# Minibinder design against the Duganella FlxA-like protein

The target is the FlxA-like protein from Duganella.

Target sequence: MVSSITSGGAHRMELGGSAHDRINAILRQIKTLRKRAEQLQKQMLNETNPAVRQELSKEIIDVERTIQLLERQIMQIEEAERRRAKAREEAQHAMAVENQASQQHRKAGEN

Starting binder sequence: SLTPEERRLRQQGDEALARLAANRDVEEAFSIDQFLAAAPAATKEQLQRYFKLLDKARDQQFRDMRKANRDGRGGRDAAAR

Every structure and binding outcome described here is a computed prediction, and none has been measured.

## 1. Phe51Trp

Phe51, in the binder's third helix, rests against target Gln41, Leu45 and Ile60. The Phe51Trp variant is predicted to bind about as well as the starting design, which remains the working design.

Tryptophan keeps target Gln41 and Ile60 but loses Leu45. Binder Phe35 and Leu36 also leave target Ser57, and binder Ala39 loses its backbone hydrogen bond to target Arg53. The larger ring seems to fit without offering any advantage.

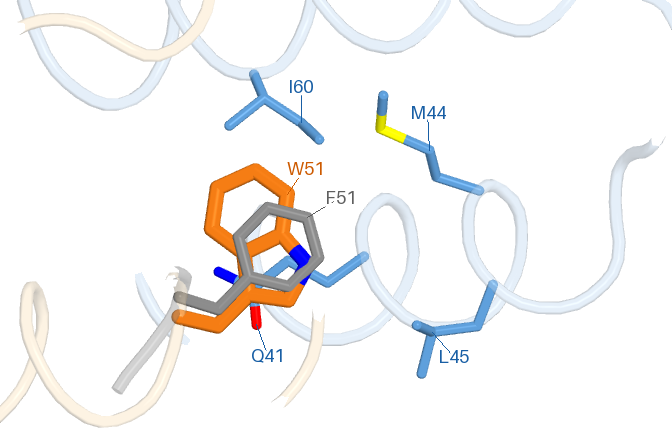
Phe51Trp with target Gln41, Met44, Leu45 and Ile60, showing the old side chain in gray, the new one in orange and target residues in blue. Here and below, any dashes link polar atoms that lie close in one sampled model; the discussion ignores those that don't recur across predictions.

## 2. Phe51Met + Asp59Leu

This trial changes the same phenylalanine along with binder Asp59, which forms a salt bridge from helix 3 to target Arg34. Against the working design, the pair likely loses on binding, and it is dropped.

Met51 touches target Gln41, Met44 and Leu45 but misses Ile60, while Leu59 lies against target Arg34 with no charge to pair with it. Losing the ring, the salt bridge or both could account for the decline.

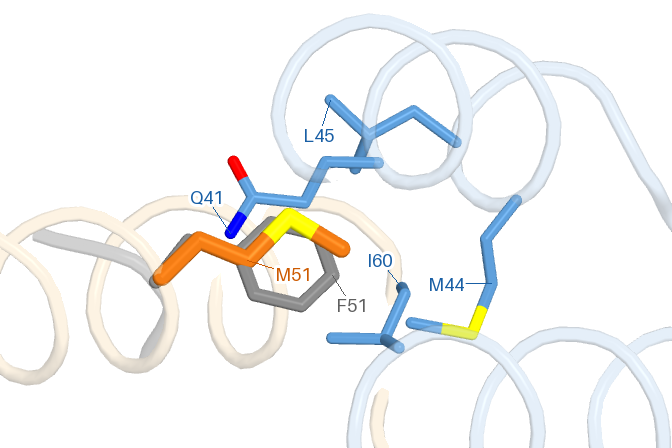
Phe51Met with target Gln41, Met44, Leu45 and Ile60.

## 3. Arg24Gln

Binder Arg24 sits in a loop and has no lasting contact with the target. Carrying Arg24Gln, the binder is probably no different in affinity, so the working design stands.

Glutamine does not engage the target either, which may explain the tie. Two contacts lapse elsewhere at no apparent cost: binder Arg58's packing against target Glu64, and binder Asn69's backbone hydrogen bond to target Arg82.

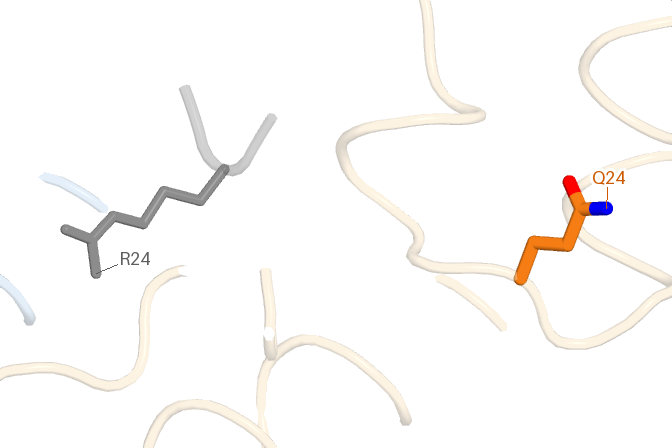
Arg24Gln, with the old binder overlaid on the new pose and no target residue near enough to draw.

## 4. Lys44Leu

Binder Lys44, early in helix 3, leans on target Leu45. With Lys44Leu, predicted binding goes down, and lysine stays.

Leucine still meets target Leu45, but the binder shifts. Although its Arg58 gains contact with target Gln68, its Phe35 leaves target Ser57, and its Ala39 and Ala42 lose their backbone hydrogen bonds to target Arg53. The branched side chain may unsettle this end of the interface despite having a hydrophobic partner.

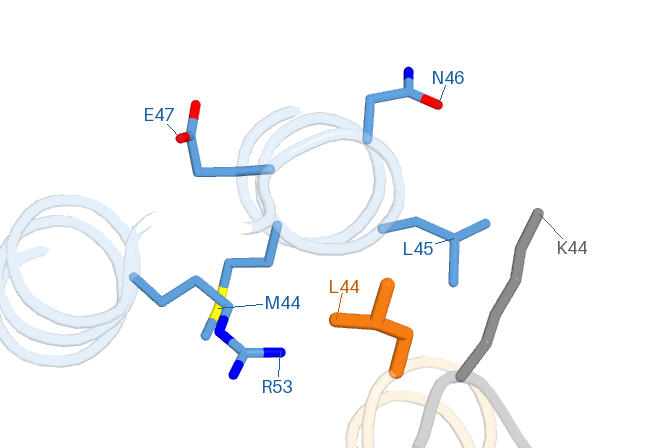
Lys44Leu with target Met44, Leu45, Asn46, Glu47 and Arg53.

## 5. Asp55Asn

Asp55, in binder helix 3, holds its negative charge close to that of target Glu64. The Asp55Asn variant is predicted to bind better and becomes the working design.

Asparagine is nearly the same size but neutral, and its amide forms a hydrogen bond to target Gln41. The gain plausibly comes from exchanging a repulsion for a favorable polar contact.

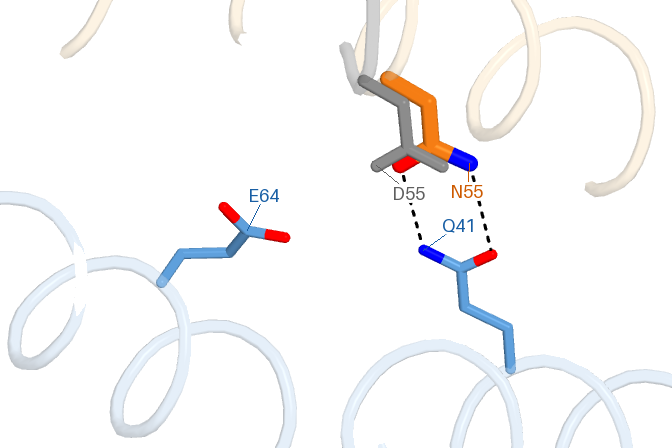
Asp55Asn with target Gln41 and Glu64.

## 6. Pro40Ile + Asn55Tyr

In the working design, binder loop residue Pro40 touches target Pro50, and binder Asn55 bonds to target Gln41. The double mutation is expected to lose on binding and is not kept.

Ile40 meets target Gln54 instead. Tyr55 lies against target Arg34, Gln41 and Glu64, hydrogen bonding to the last two, while binder Arg58 trades its packing on target Glu64 for Gln68. These contacts do not readily explain the loss. Removing proline may loosen the loop, or tyrosine may crowd its neighbors.

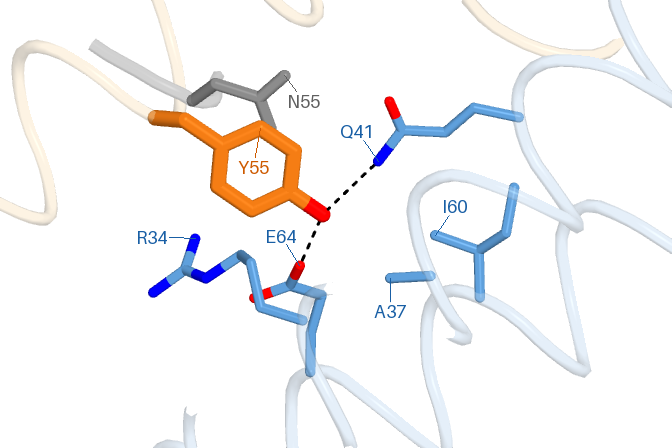
Asn55Tyr with target Arg34, Ala37, Gln41, Ile60 and Glu64.

## 7. Asp33Leu + Ala41Val

Asp33, in binder helix 2, makes no stable target contact, and Ala41, in the following loop, only grazes target Arg53. Carrying both mutations, the binder is predicted to be far stronger, and it becomes the working design.

Leu33 settles against target Met44, Ser57, Ile60 and Ile61, whereas Val41 has no regular partner. More of helix 2 joins in: binder Phe30 meets target Glu64 and Arg65, and binder Gln34 meets target Ile61. Replacing a charge with leucine beside this mostly hydrophobic patch is the likeliest explanation, though neither mutation is tested alone.

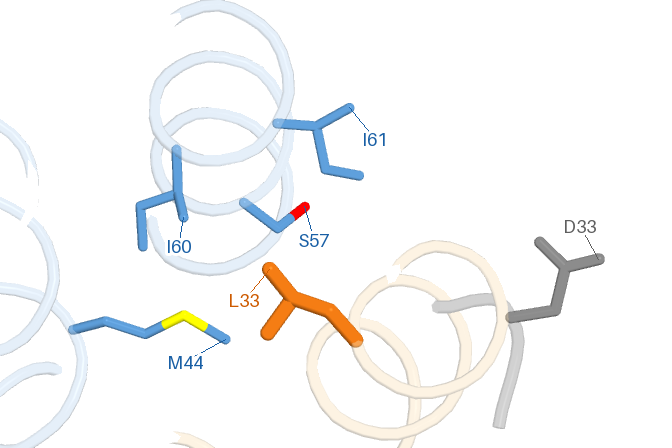
Asp33Leu with target Met44, Ser57, Ile60 and Ile61, the old binder overlaid on the new pose.

## 8. Ala39Met

Binder Ala39, in the loop between helices 2 and 3, now just brushes target Arg53. Modelled binding stays put with Ala39Met, so alanine is retained.

Methionine makes the same marginal contact, suggesting that its extra length finds little to cover. A hydrogen bond appears between binder Asn69 and target Arg82, at the far end of the interface, without evident benefit.

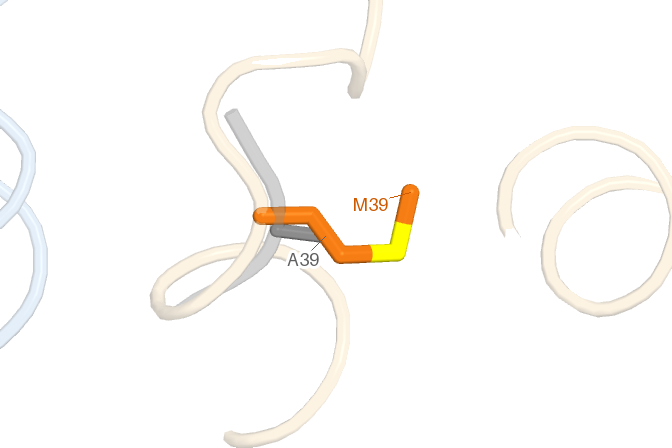
Ala39Met, with no target residue within drawing range.

## 9. Leu36Phe + Gln48Asn

Leu36, in binder helix 2, makes a backbone hydrogen bond to target Arg53, and Gln48, in helix 3, rests on target Leu45. This variant is predicted to bind about the same and is not adopted.

Phe36 preserves the hydrogen bond, as a backbone interaction can when the side chain changes. The shorter Asn48 hardly reaches target Leu45, which hints that this contact contributes little.

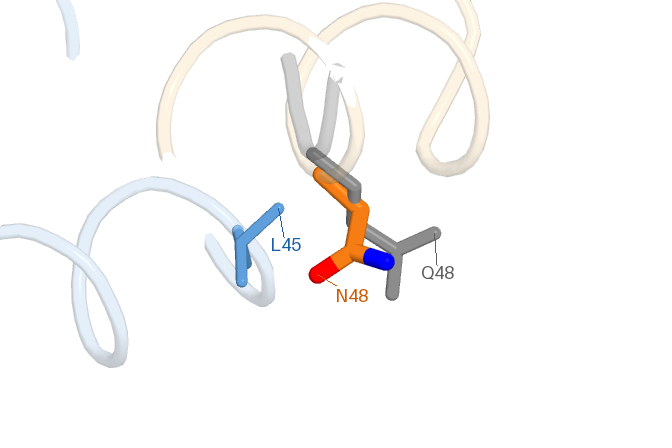
Gln48Asn with target Leu45.

## 10. Gln48Glu

Here binder Gln48, beside target Leu45, changes alone to an acid of similar shape. Against the working design, Gln48Glu likely ties on binding, and glutamine remains.

Glutamate keeps the contact with target Leu45. Both side chains have the same short hydrocarbon stem, which may be all that this packing uses.

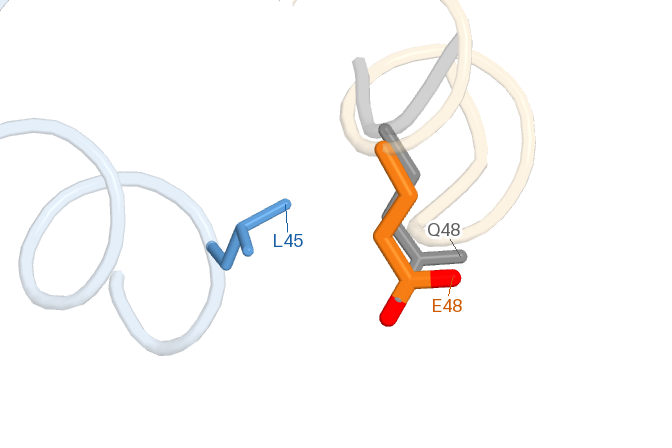
Gln48Glu with target Leu45.

## 11. Gln48Lys + Ala79Gly

This trial puts a positive charge in place of binder Gln48, next to target Leu45, and changes Ala79, a helix 4 residue with no persistent target contact. The resulting binder is probably no stronger or weaker, and neither mutation is kept.

Lys48 also lies against target Leu45, and Gly79 stays unengaged. With amides, an acid and a base all tolerated, position 48 appears indifferent to charge.

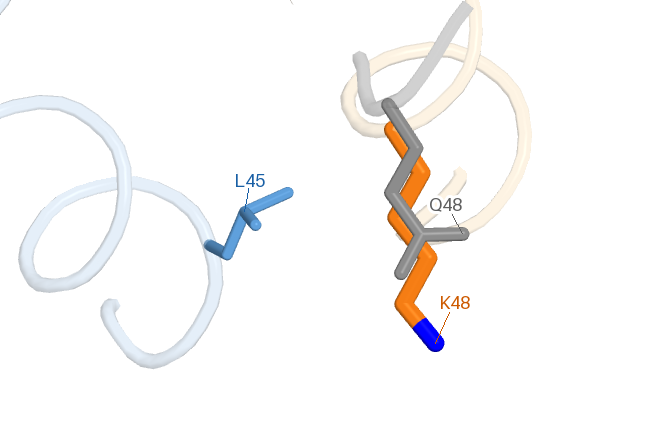
Gln48Lys with target Leu45.

## 12. Leu36Lys + Leu54Ala

Binder Leu36 supplies a backbone hydrogen bond to target Arg53, while Leu54, in helix 3, sits against target Glu64. With both replaced, predicted binding falls sharply, and the working design keeps its leucines.

Neither new residue holds a target contact. The pose moves, separating binder Leu33 from target Met44 and Ser57, and binder Phe30 from target Arg65. One or both leucines may help brace the two helices in their binding arrangement, but the trial cannot divide the blame.

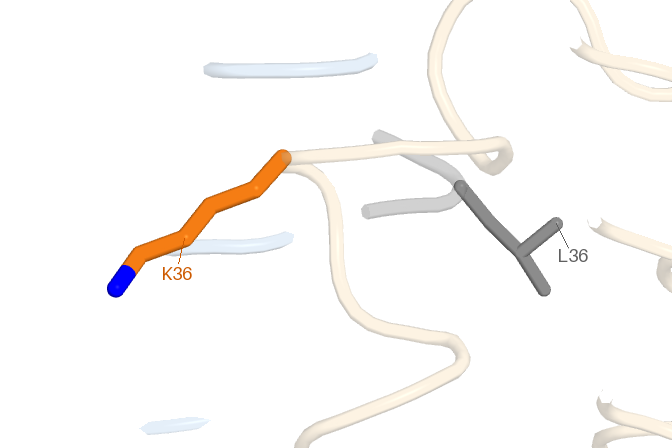
Leu36Lys, with the old binder overlaid on the new pose and no target residue close enough to show.

## 13. Phe51Glu + Gly72Trp

Binder Phe51 now nestles among target Gln41, Met44, Leu45 and Ile60, while binder Gly72 lies in a loop without a steady partner. The variant is predicted to bind worse and is set aside.

Of those four target residues, Glu51 retains only Gln41, and it brings its charge near target Glu38. Trp72 makes no lasting contact. Lost hydrophobic packing and added repulsion probably outweigh new backbone hydrogen bonds from binder Ala37 and Ala39 to target Arg53, although an effect of Gly72Trp cannot be excluded.

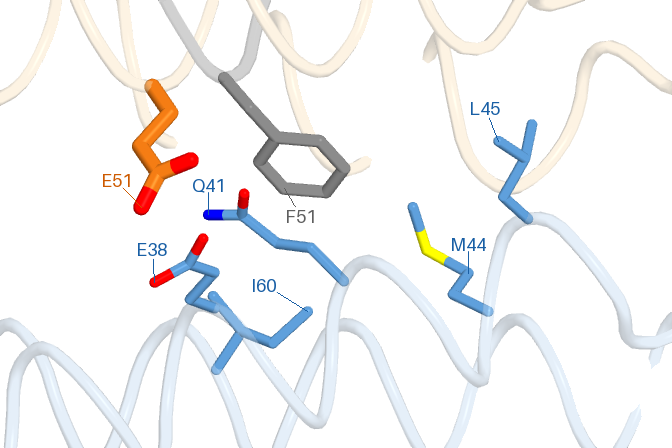
Phe51Glu with target Glu38, Gln41, Met44, Leu45 and Ile60.

## 14. Asp25Asn

Binder Asp25 is a loop residue with no consistent target contact. Asp25Asn is expected to tie with the working design and is not carried forward.

Asparagine likewise finds no partner. The same substitution helps at position 55, so the value of removing a negative charge seems to depend on what that charge faces.

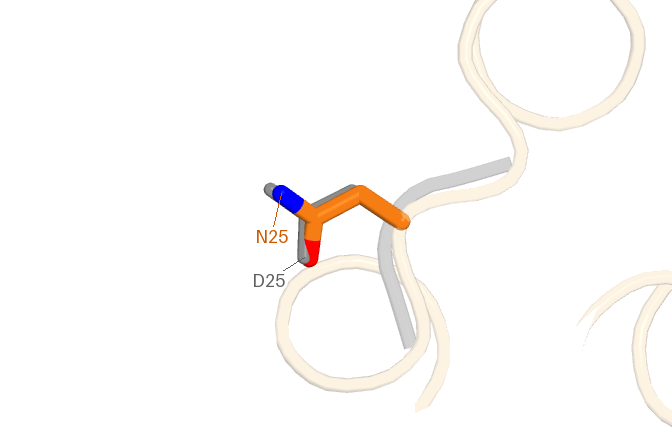
Asp25Asn, with no target residue near enough to draw.

## 15. Leu54Lys

Binder Leu54, which contacts target Glu64, is replaced by a residue able to pair with that acid. Carrying Leu54Lys, the binder probably has much the same affinity, so leucine stays.

Lysine keeps the packing, forms a salt bridge with target Glu64 and hydrogen bonds to target Gln41. Meanwhile, binder Leu33 loses target Ile61. That loss, or the cost of stripping water from charged groups, may cancel the new bonds.

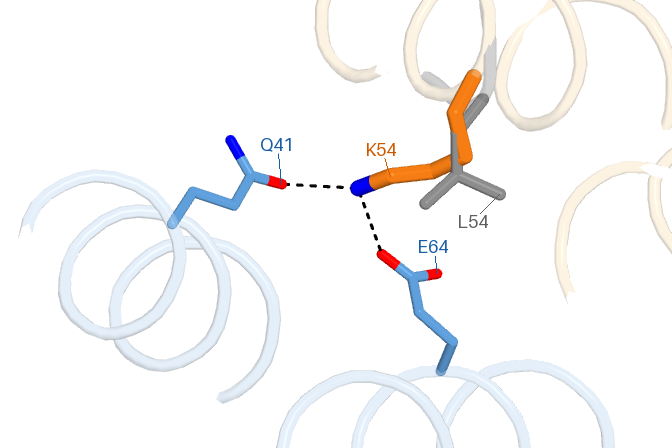
Leu54Lys with target Gln41 and Glu64.

## 16. Lys44Met

Binder Lys44 still lies against target Leu45. With Lys44Met, computed binding holds level, and the working design is unchanged.

Methionine only skims target Leu45, so neither close packing nor a positive charge looks essential here. Unlike leucine, methionine shares lysine's flexible, unbranched shape. This could explain why it fares differently, though leucine was tried in an earlier design.

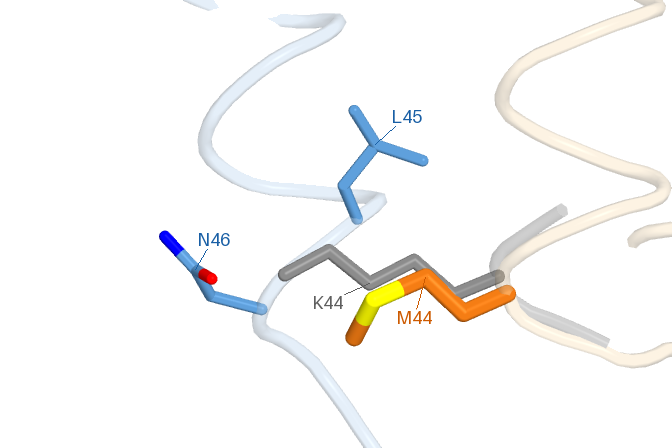
Lys44Met with target Leu45 and Asn46.

## 17. Ala42Leu + Gln61Ser

Binder loop residue Ala42 lightly touches target Arg53, and Gln61, in helix 3, has similarly faint contact with target Gln68. The variant is predicted to bind about equally well and is not retained.

Leu42 remains at the fringe of target Arg53, and Ser61 has no stable contact. Both positions seem too peripheral for these size changes to matter.

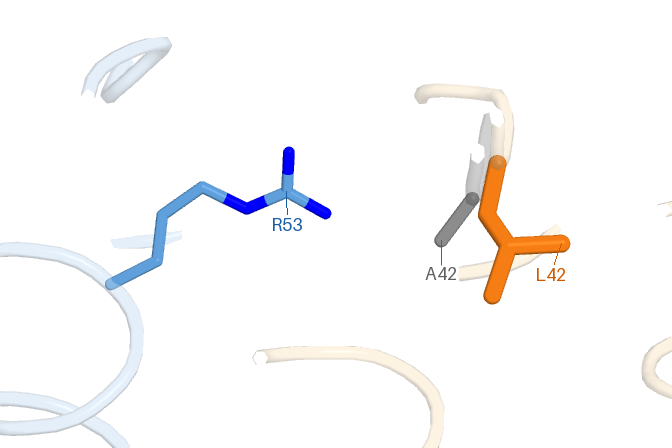
Ala42Leu with target Arg53.

## 18. Ala42Glu + Asn55Glu

Binder Ala42 grazes target Arg53, and binder Asn55 by now only brushes target Gln41 and Glu64. Against the working design, placing glutamate at both positions likely ties on binding, and the pair is not adopted.

Neither glutamate holds a target contact. An acid at position 55 therefore need not be harmful: the longer side chain, or the changed interface since trial 7, may let it avoid the repulsion that aspartate meets at target Glu64.

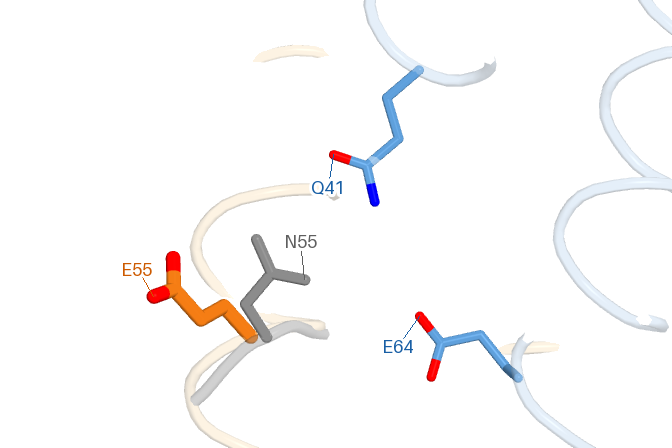
Asn55Glu with target Gln41 and Glu64.

## The final design and what the target favors

The best design is the one from trial 7, carrying Asp33Leu + Ala41Val + Asp55Asn. It is predicted to bind far better than the starting design, and its interface is modelled with confidence.

Final binder sequence: SLTPEERRLRQQGDEALARLAANRDVEEAFSILQFLAAAPVATKEQLQRYFKLLNKARDQQFRDMRKANRDGRGGRDAAAR

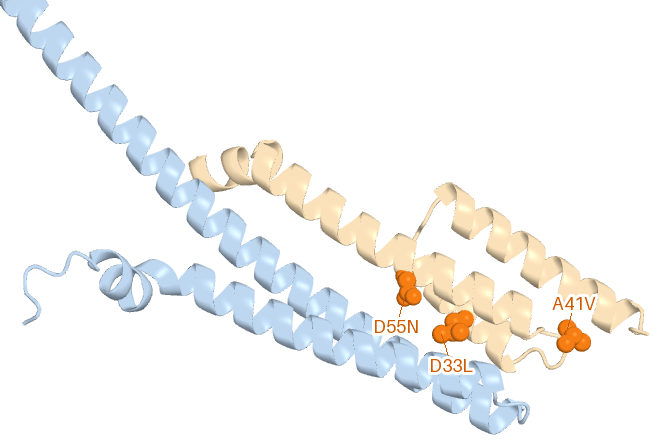
The final complex, with the target in pale blue, the binder in pale orange and side chains that differ from the start as orange spheres.

The predictions favor hydrophobic cover for target Met44, Leu45, Ile60 and Ile61, supplied from two binder helices. Leucine suits position 33, although its gain comes together with Ala41Val. An aromatic ring suits position 51, where tryptophan matches phenylalanine and the double mutants containing methionine or glutamate do worse. Binder Phe30 and Leu47 extend this surface, and Phe62 and Met65 cover a second patch around target Met75, though none of these four is varied.

Around that core, the model pairs opposite charges: binder Glu27 with target Arg65, Arg58 with target Glu64, Asp59 with target Arg34, and Arg66 with target Glu78. Their individual contributions are untested. At binder position 55, near target Glu64, neutral asparagine is favored over aspartate. Positions 36 and 54 appear to want substantial side chains, with leucine or phenylalanine accepted at 36 and leucine or lysine at 54. Unbranched lysine or methionine suits position 44.

The predictions argue against placing an acid close to target Glu38 or Glu64, and against Lys44Leu, Pro40Ile + Asn55Tyr and especially Leu36Lys + Leu54Ala. The substitutions tried at binder positions 24, 25, 39, 42, 48, 61 and 79 make little difference. Extra polar bonds do not reliably raise predicted affinity, so the favored design keeps both helices seated on the hydrophobic patch and keeps like charges apart along its rim where it can.